# Nanobody variants against a BrnT family toxin

The target is a BrnT family toxin from Verrucomicrobiota.

Target sequence: MRFDWDPLKNLSNQEKHGISFELAQTAFDDPDAIVALDAAHSGNLELRWWLLGKVKGKVLTVRYTHRPNGVIRIFGAAWWREGKKRYEEANGIT

Starting nanobody sequence: EVQLVESGGGLVQPGGSLTLSCAASGSISSNYVLIWYRQAPGKKRELVAGINGAGDTDYMDSVKGRFTISRDNAKNSVYLQMNSLRAEDTAVYYCAAILVVRFIPVEEYWGQGTLVTVSS

Modelled complex:
């Protein structure tokens, strides 16, 4: 699985949320990760997605789109409480 | 292969309500993200609402609080409840089904659309 991103957005995300996209790409290794549509930021020409996945035991929300040849482009990541709630509900009401 | 058929469009007054339905001819499993789009005359098509297999929903800002997307996997159907309709909601509404495999959309299917007209 291959990733890319805008380096300026990576720096901005680190400044705003304390999360690098290098760290965020590891959320895609979570076998229980959840994919949801980001309707508020999707357009007809480009669908945008949220990945909800665990990184170091915490649920990270990663915003991404796809590029040709299976490349995943990350453009945001944060520890959103709603994302954690959705991840836990989908993976079991334990 | 999935075929999608929308229904429930029509003429309604501002402030009124409509329910759109989209029936799928094939099975739509939890790997499908279901989406309503719309296209108004002279404008680009826009994404209105989406729902994933886990039931998570998201909406464009202008319809949030007024529109509700839902799915019934047993009936292979997706719905859009539209309340507090405004003239700006006038459009042809399209249902789409997006197959997502390993985080990547790999197939998409579209309905032919249903017209919603909001007019006083």
């Amino acid at each position: 699985m291959r990733f890319d991103w805008d380096p300026l957005k990576n720096l901005s995300n680190q400044e705003k949320h304390g999360i690098s996209f290098e760290l965020a790409q590891t959320a895609f290794d979570d076998p229980d990760a959840i994919v949801a549509l980001d309707a508020a930021h999707s357009g007809n020409l480009e669908l945008r997605w949220w990945l909800l996945g665990k990184v170091k035991g915490k649920v990270l929300t990663v915003r991404y789109t796809h590029r040709p040849n299976g490349v995943i482009r990350i453009f945001g990541a944060a520890w959103w409480r709603e994302g954690k709630k959705r991840y836990e509900e989908a993976n079991g009401i334990t | 292969e999935v075929q999608l058929v929308e229904s429930g469009g029509g003429l309604v007054q501002p402030g009124g309500s409509l329910t759109l339905s989209c029936a799928a001819s094939g099975s739509i499993s939890s790997n499908y993200v279901l989406i309503w789009y719309r296209q108004a005359p002279g404008k680009k098509r826009e994404l209105v609402a989406g729902i994933n297999g886990a039931g998570d929903t998201d909406y464009m800002d202008s319809v949030k609080g007024r529109f509700t997307i839902s799915r019934d996997n047993a009936k292979n159907s997706v719905y859009l409840q539209m309340n507090s309709l405004r003239a700006e909601d006038t459009a042809v509404y399209y249902c789409a089904a997006i197959l997502v495999v390993r985080f990547i959309p790999v197939e998409e299917y579209w309905g032919q659309g249903t017209l919603v007209t909001v007019s006083s």

All structures and outcomes described here are computed predictions, without experimental testing.

## Val100 to Thr and Phe103 to Met

The starting nanobody is the first baseline. This candidate edits two of its CDR3 residues: Val100, which rests on target Trp49, and Phe103, which lies among target Met1, Phe28, Ala33, Val35, Leu51 and Tyr64. The pair is predicted to destabilize the complex severely. No reliable pose emerges. Both edits plausibly weaken hydrophobic packing, although their effects cannot be separated.

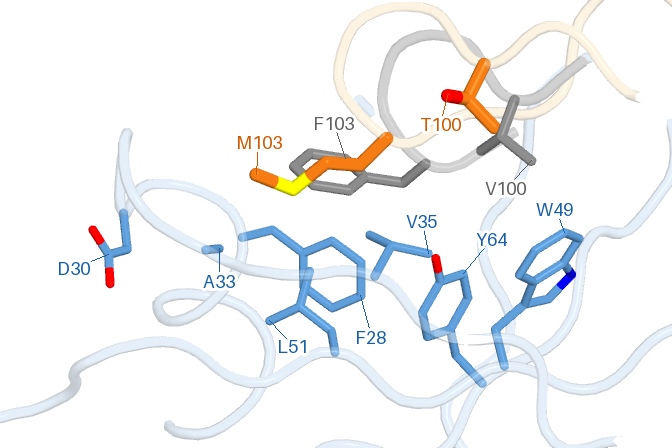
Val100 to Thr and Phe103 to Met, with old side chains in gray, new ones in orange, and target residues including Phe28, Trp49 and Tyr64 in blue. In every panel, a dashed line is a polar contact in that particular model; the description keeps to bonds found in a majority of the models.

## Val33 to Leu

Binder Val33, in CDR1, touches target Leu37 and Trp49. Leucine here is strongly disfavored by the calculation, and the binder cannot be placed with confidence. Since both residues are hydrophobic, the likely problem is leucine's greater length or different branching.

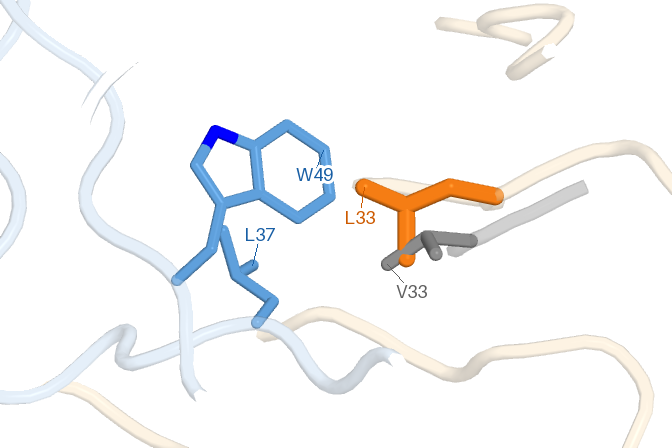
Val33 to Leu beside target Leu37 and Trp49.

## Pro105 to Ser

In CDR3, Pro105 sits against target Trp49 and His66. The serine candidate is a far poorer predicted binder, with no dependable contacts to inspect. The proline ring probably supplies both a nonpolar surface and a restraint on loop shape, and serine offers neither.

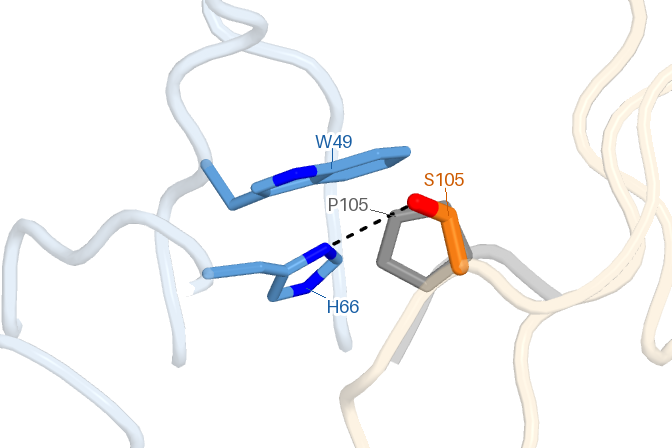
Pro105 to Ser with target Trp49 and His66.

## Asn52 to Phe and Asp58 to Ala

Both edits fall in CDR2. Asn52 hydrogen-bonds to the backbone of target Val35, while Asp58 bonds to the backbone of target Ala39 and Ala40 and lies near the target's negatively charged Asp38. Predicted binding is essentially unchanged, so the baseline stays.

Phe52 now lies against target Ala36 and Leu37, and Ala58 against target Ala39. Binder Ile35 gains contact with target Leu47, but binder Leu47 leaves target Leu37, and binder Val100 and Pro105 leave target Trp49. New packing and relief of charge repulsion may offset the lost interactions.

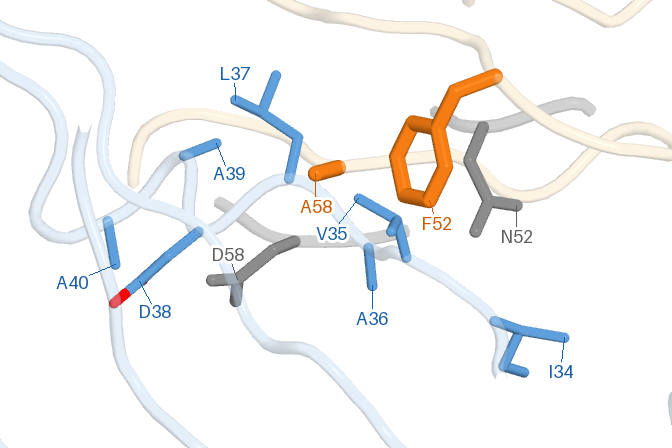
Asn52 to Phe and Asp58 to Ala along target Ile34 through Ala40.

## Asp58 to Tyr and Val100 to Arg

This candidate enlarges binder Asp58, beside target Asp38 through Ala40, and binder Val100, on target Trp49. The combination is computed to be highly unfavorable. Its binding geometry is uncertain. Tyrosine may crowd the target backbone, arginine may bring charge into a nonpolar contact, or both.

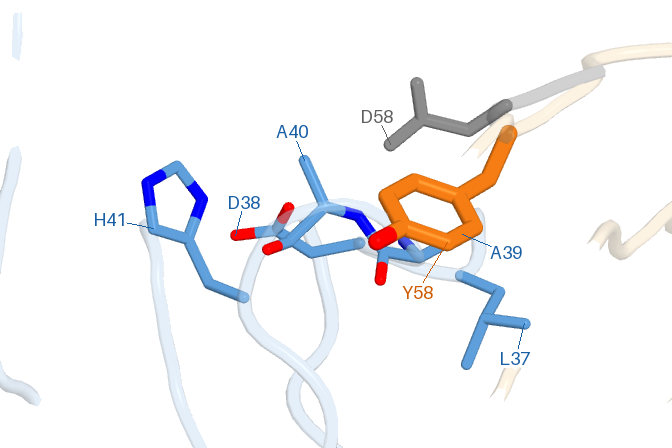
Asp58 to Tyr, laid onto the baseline's pose, near target Leu37 through His41.

## Asn52 to Asp

Aspartate replaces the binder amide that hydrogen-bonds to the backbone of target Val35. The candidate is expected to be a weaker binder, and its pose is unresolved. Aspartate cannot donate a side-chain hydrogen bond. Phenylalanine, tolerated alongside Ala58, cannot either, so the likelier cost is a negative charge near the target backbone with no added packing in return.

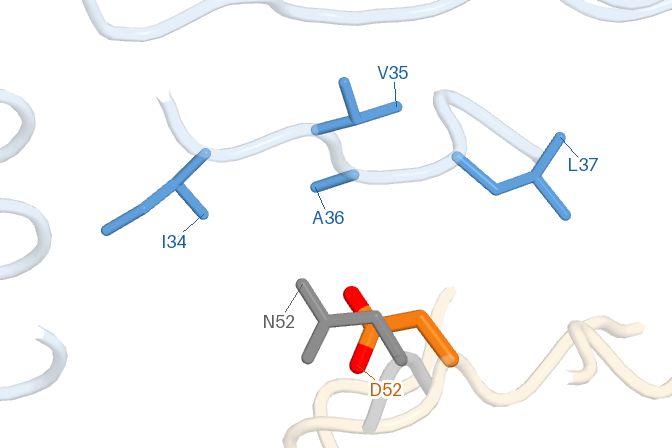
Asn52 to Asp next to target Ile34 through Leu37.

## Asp58 to Met and Phe103 to Trp

Methionine takes the place of binder Asp58 at target Ala39 and Ala40, and tryptophan replaces binder Phe103 in the hydrophobic patch around target Phe28 and Val35. Together they are predicted to destabilize the complex greatly. No trustworthy arrangement of the chains results. Either side chain could be too large for its site.

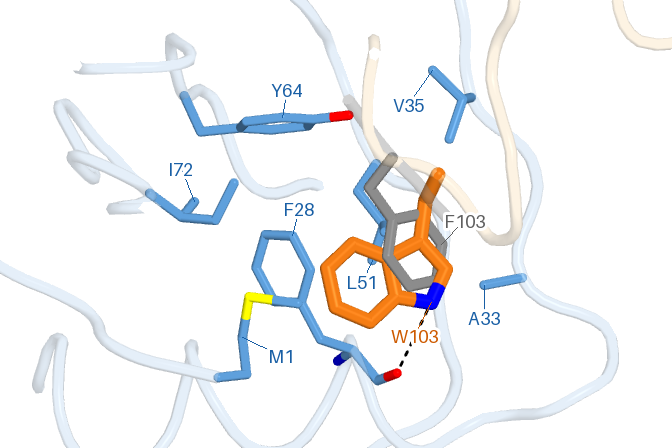
Phe103 to Trp among target Met1, Phe28, Val35, Leu51 and Tyr64.

## Tyr59 to Met

Tyr59 of CDR2 only grazes target Ala39 and Ala40. The calculation is indifferent to methionine here, and the edit is not kept. Met59 is just as peripheral, suggesting that the aromatic ring contributes little.

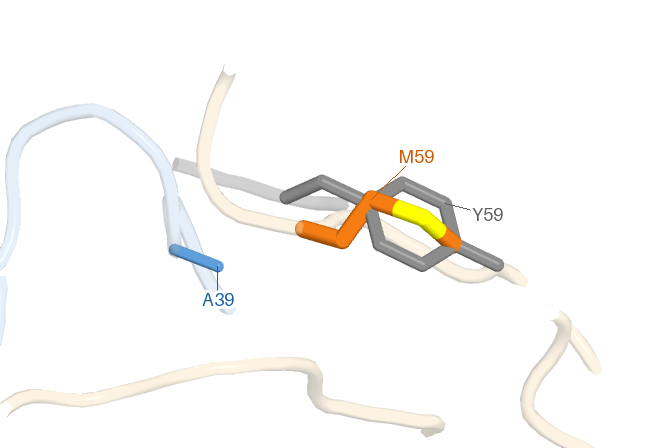
Tyr59 to Met near target Ala39.

## Asp58 to Tyr and Tyr59 to Asn

These binder neighbors both face target Ala39 and Ala40, Asp58 through hydrogen bonds and Tyr59 only loosely. With both edited, the nanobody is expected to be a much weaker binder. Its contacts cannot be assigned reliably. Tyr58 is the likelier cause, since it also appears in an earlier disfavored pair, but neither edit is isolated.

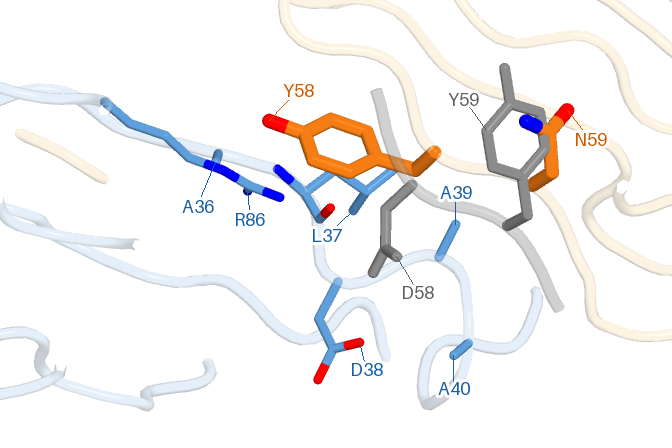
Asp58 to Tyr and Tyr59 to Asn with target Ala36 through Ala40 and Arg86.

## Asp56 to Tyr

Asp56, in CDR2, makes marginal contact with target Ile34 and Arg86. Tyrosine is predicted to stabilize the complex, and this candidate becomes the baseline.

Tyr56 lies against Arg86 and Ala90 on a target helix and hydrogen-bonds to the backbone of Arg86. Binder Asn52 also gains contact with target Ala36. The longer side chain appears to span a gap that aspartate leaves open, offering a ring for packing and a hydroxyl for bonding.

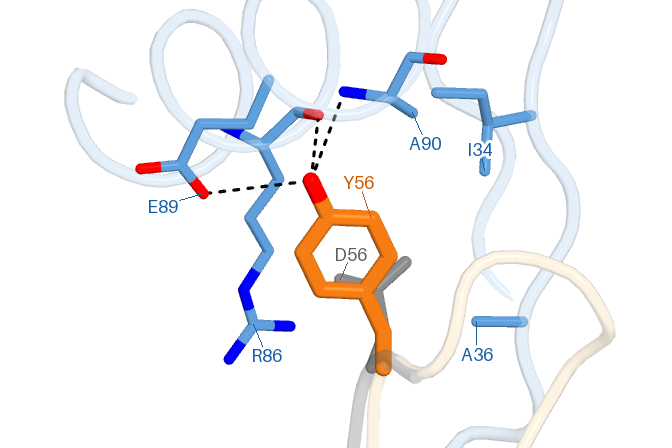
Asp56 to Tyr with target Ile34, Arg86, Glu89 and Ala90.

## Ala54 to Asp

Nearby in CDR2, Ala54 scarcely reaches target Ala90. The edit to aspartate is computed to be unfavorable, even though Asp54 forms a salt bridge with target Arg86 and binder Val33 gains packing on target Leu37. These contacts do not explain the result. One possibility is that the ion pair fails to repay the cost of stripping water from the carboxylate.

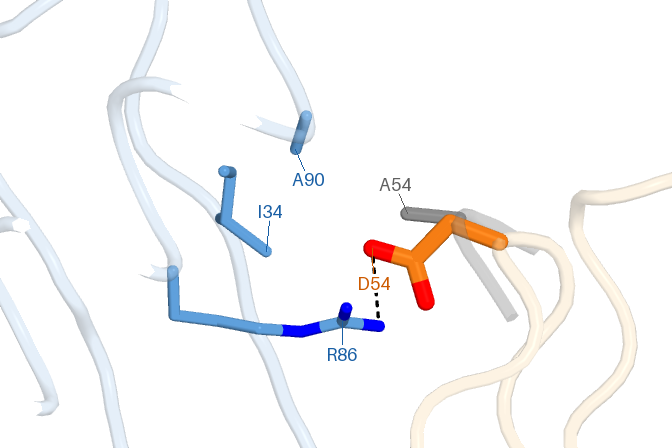
Ala54 to Asp near target Ile34, Arg86 and Ala90.

## Pro105 to Leu

Leucine replaces the CDR3 proline that touches target Trp49 and His66. The calculation disfavors it heavily and yields no credible pose. With serine also disfavored, proline's compact shape or backbone constraint probably matters more than hydrophobicity alone.

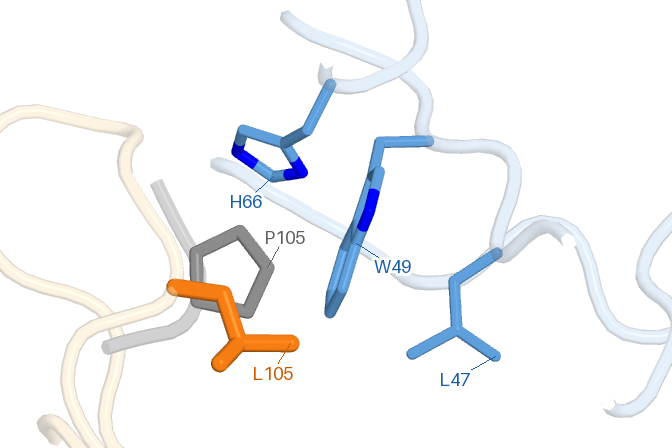
Pro105 to Leu beside target Leu47, Trp49 and His66.

## Asp58 to Ser

Binder Asp58, bonded to the backbone of target Ala39 and Ala40 and close to target Asp38, is here edited alone. Serine gives a better predicted binder and joins Tyr56 in the baseline.

Ser58 hydrogen-bonds to the backbone of target Leu37 and Ala39 and contacts target Ala39 and Trp50. It probably removes the repulsion while preserving backbone bonding in a tight space. This reading fits the paired edits too: alanine drops the charge but cannot make these bonds, while methionine and tyrosine are much bulkier.

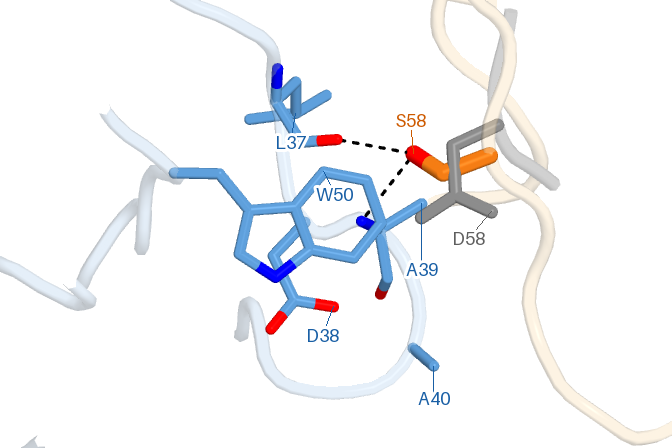
Asp58 to Ser with target Leu37 through Ala40 and Trp50.

## Ile35 to Arg

In CDR1, Ile35 rests against target Leu37. Arginine is predicted to destabilize the complex by a wide margin. Arg35 still touches target Leu37, and binder Val33 and Ala54 gain contact with target Leu37 and Ala90, respectively, so the contacts alone do not account for the loss. A likely cause is a large charged group confined against a hydrophobic surface without a partner.

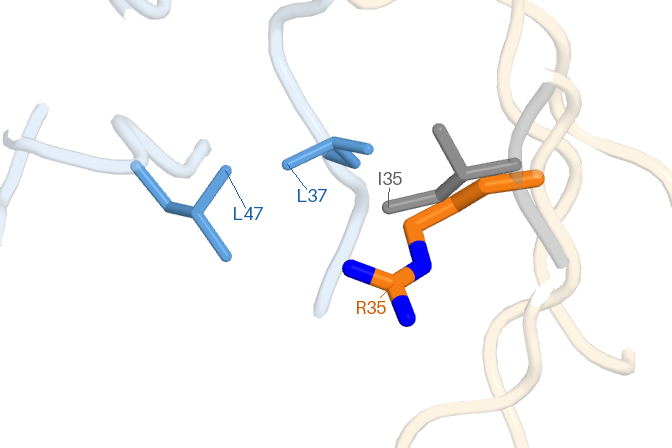
Ile35 to Arg next to target Leu37 and Leu47.

## Thr57 to Asp and Phe103 to Ile

Thr57 of CDR2 just brushes target Arg86. Phe103 of CDR3 covers the patch around target Phe28 and makes a backbone hydrogen bond to target Tyr64. The double edit is favored by the calculation, and both changes enter the baseline.

Asp57 remains at the fringe of target Arg86. Ile103 retains target Met1, Phe28 and Val35, gives up Ala33, Leu51 and Tyr64, and bonds through its backbone to target His66. Binder Tyr59 gains a backbone-to-backbone hydrogen bond with target Ala40, binder Ile98 meets target Trp49, and binder Arg102 bonds to the backbone of target Phe28. Binder Ile104 and Pro105 lose contact with target Gly70 and Trp49, respectively.

The smaller, branched isoleucine may let CDR3 settle differently, and Asp57 may attract target Arg86 from a distance. Neither edit can be credited alone.

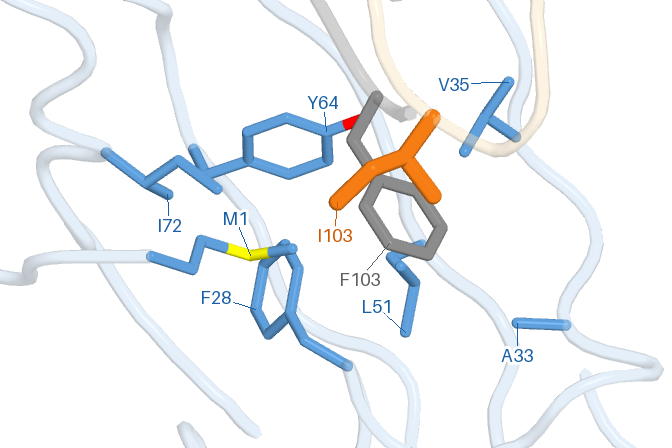
Phe103 to Ile among target Met1, Phe28, Val35, Leu51 and Tyr64.

## Tyr59 to Phe

This edit removes the hydroxyl from binder Tyr59, whose backbone pairs with that of target Ala40. It is computed to be roughly neutral, leaving the baseline as it is. Phe59 keeps the same hydrogen bond, consistent with an interaction that depends little on the side chain.

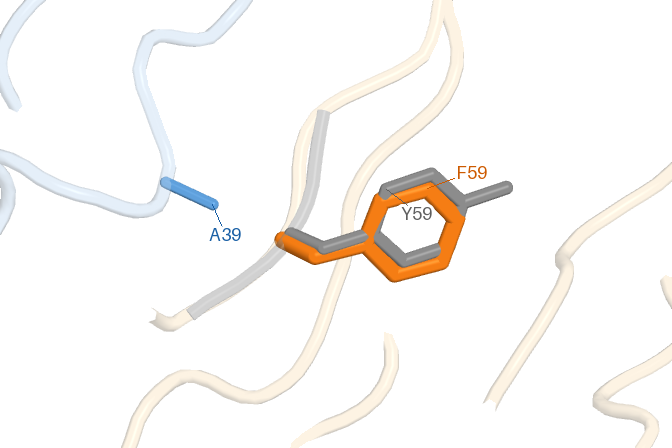
Tyr59 to Phe near target Ala39.

## Combined edits: Asp56 to Tyr, Thr57 to Asp, Asp58 to Ser and Phe103 to Ile

The best design overall carries these four edits. It is a far better predicted binder than the start, and its interface is modelled with confidence.

Final sequence: EVQLVESGGGLVQPGGSLTLSCAASGSISSNYVLIWYRQAPGKKRELVAGINGAGYDSYMDSVKGRFTISRDNAKNSVYLQMNSLRAEDTAVYYCAAILVVRIIPVEEYWGQGTLVTVSS

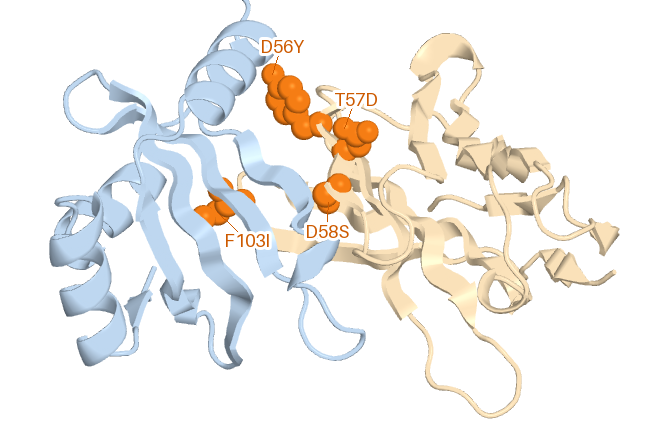
The whole final complex, with the target in pale blue, the binder in pale orange, and side chains that differ from the start as orange spheres.

Against this target, the predictions favor compact hydrophobic side chains at the center of the interface. Binder Val33 and Ile98 meet target Trp49, binder Ile35 and Leu47 cover target Leu37, and binder Pro105 rests on target His66. Binder Ile103, favored together with Asp57, occupies the patch formed by target Met1, Phe28 and Val35.

Around this center, they favor hydrogen bonds to the target backbone. These come from the binder's Asn52 amide, a small uncharged Ser58, Arg102, and a Tyr56 long enough to reach the helix at target Arg86. Binder position 59 bonds through its backbone and tolerates some variation, while framework Arg45 adds a hydrogen bond to target Asn44.

The predictions argue against replacing binder Pro105, lengthening Val33 to leucine, or placing arginine at position 35 or aspartate at 52 or 54, even where a salt bridge forms. Bulky residues at binder position 58, threonine or arginine at 100, and methionine or tryptophan at 103 also appear unfavorable, although that evidence comes only from paired edits.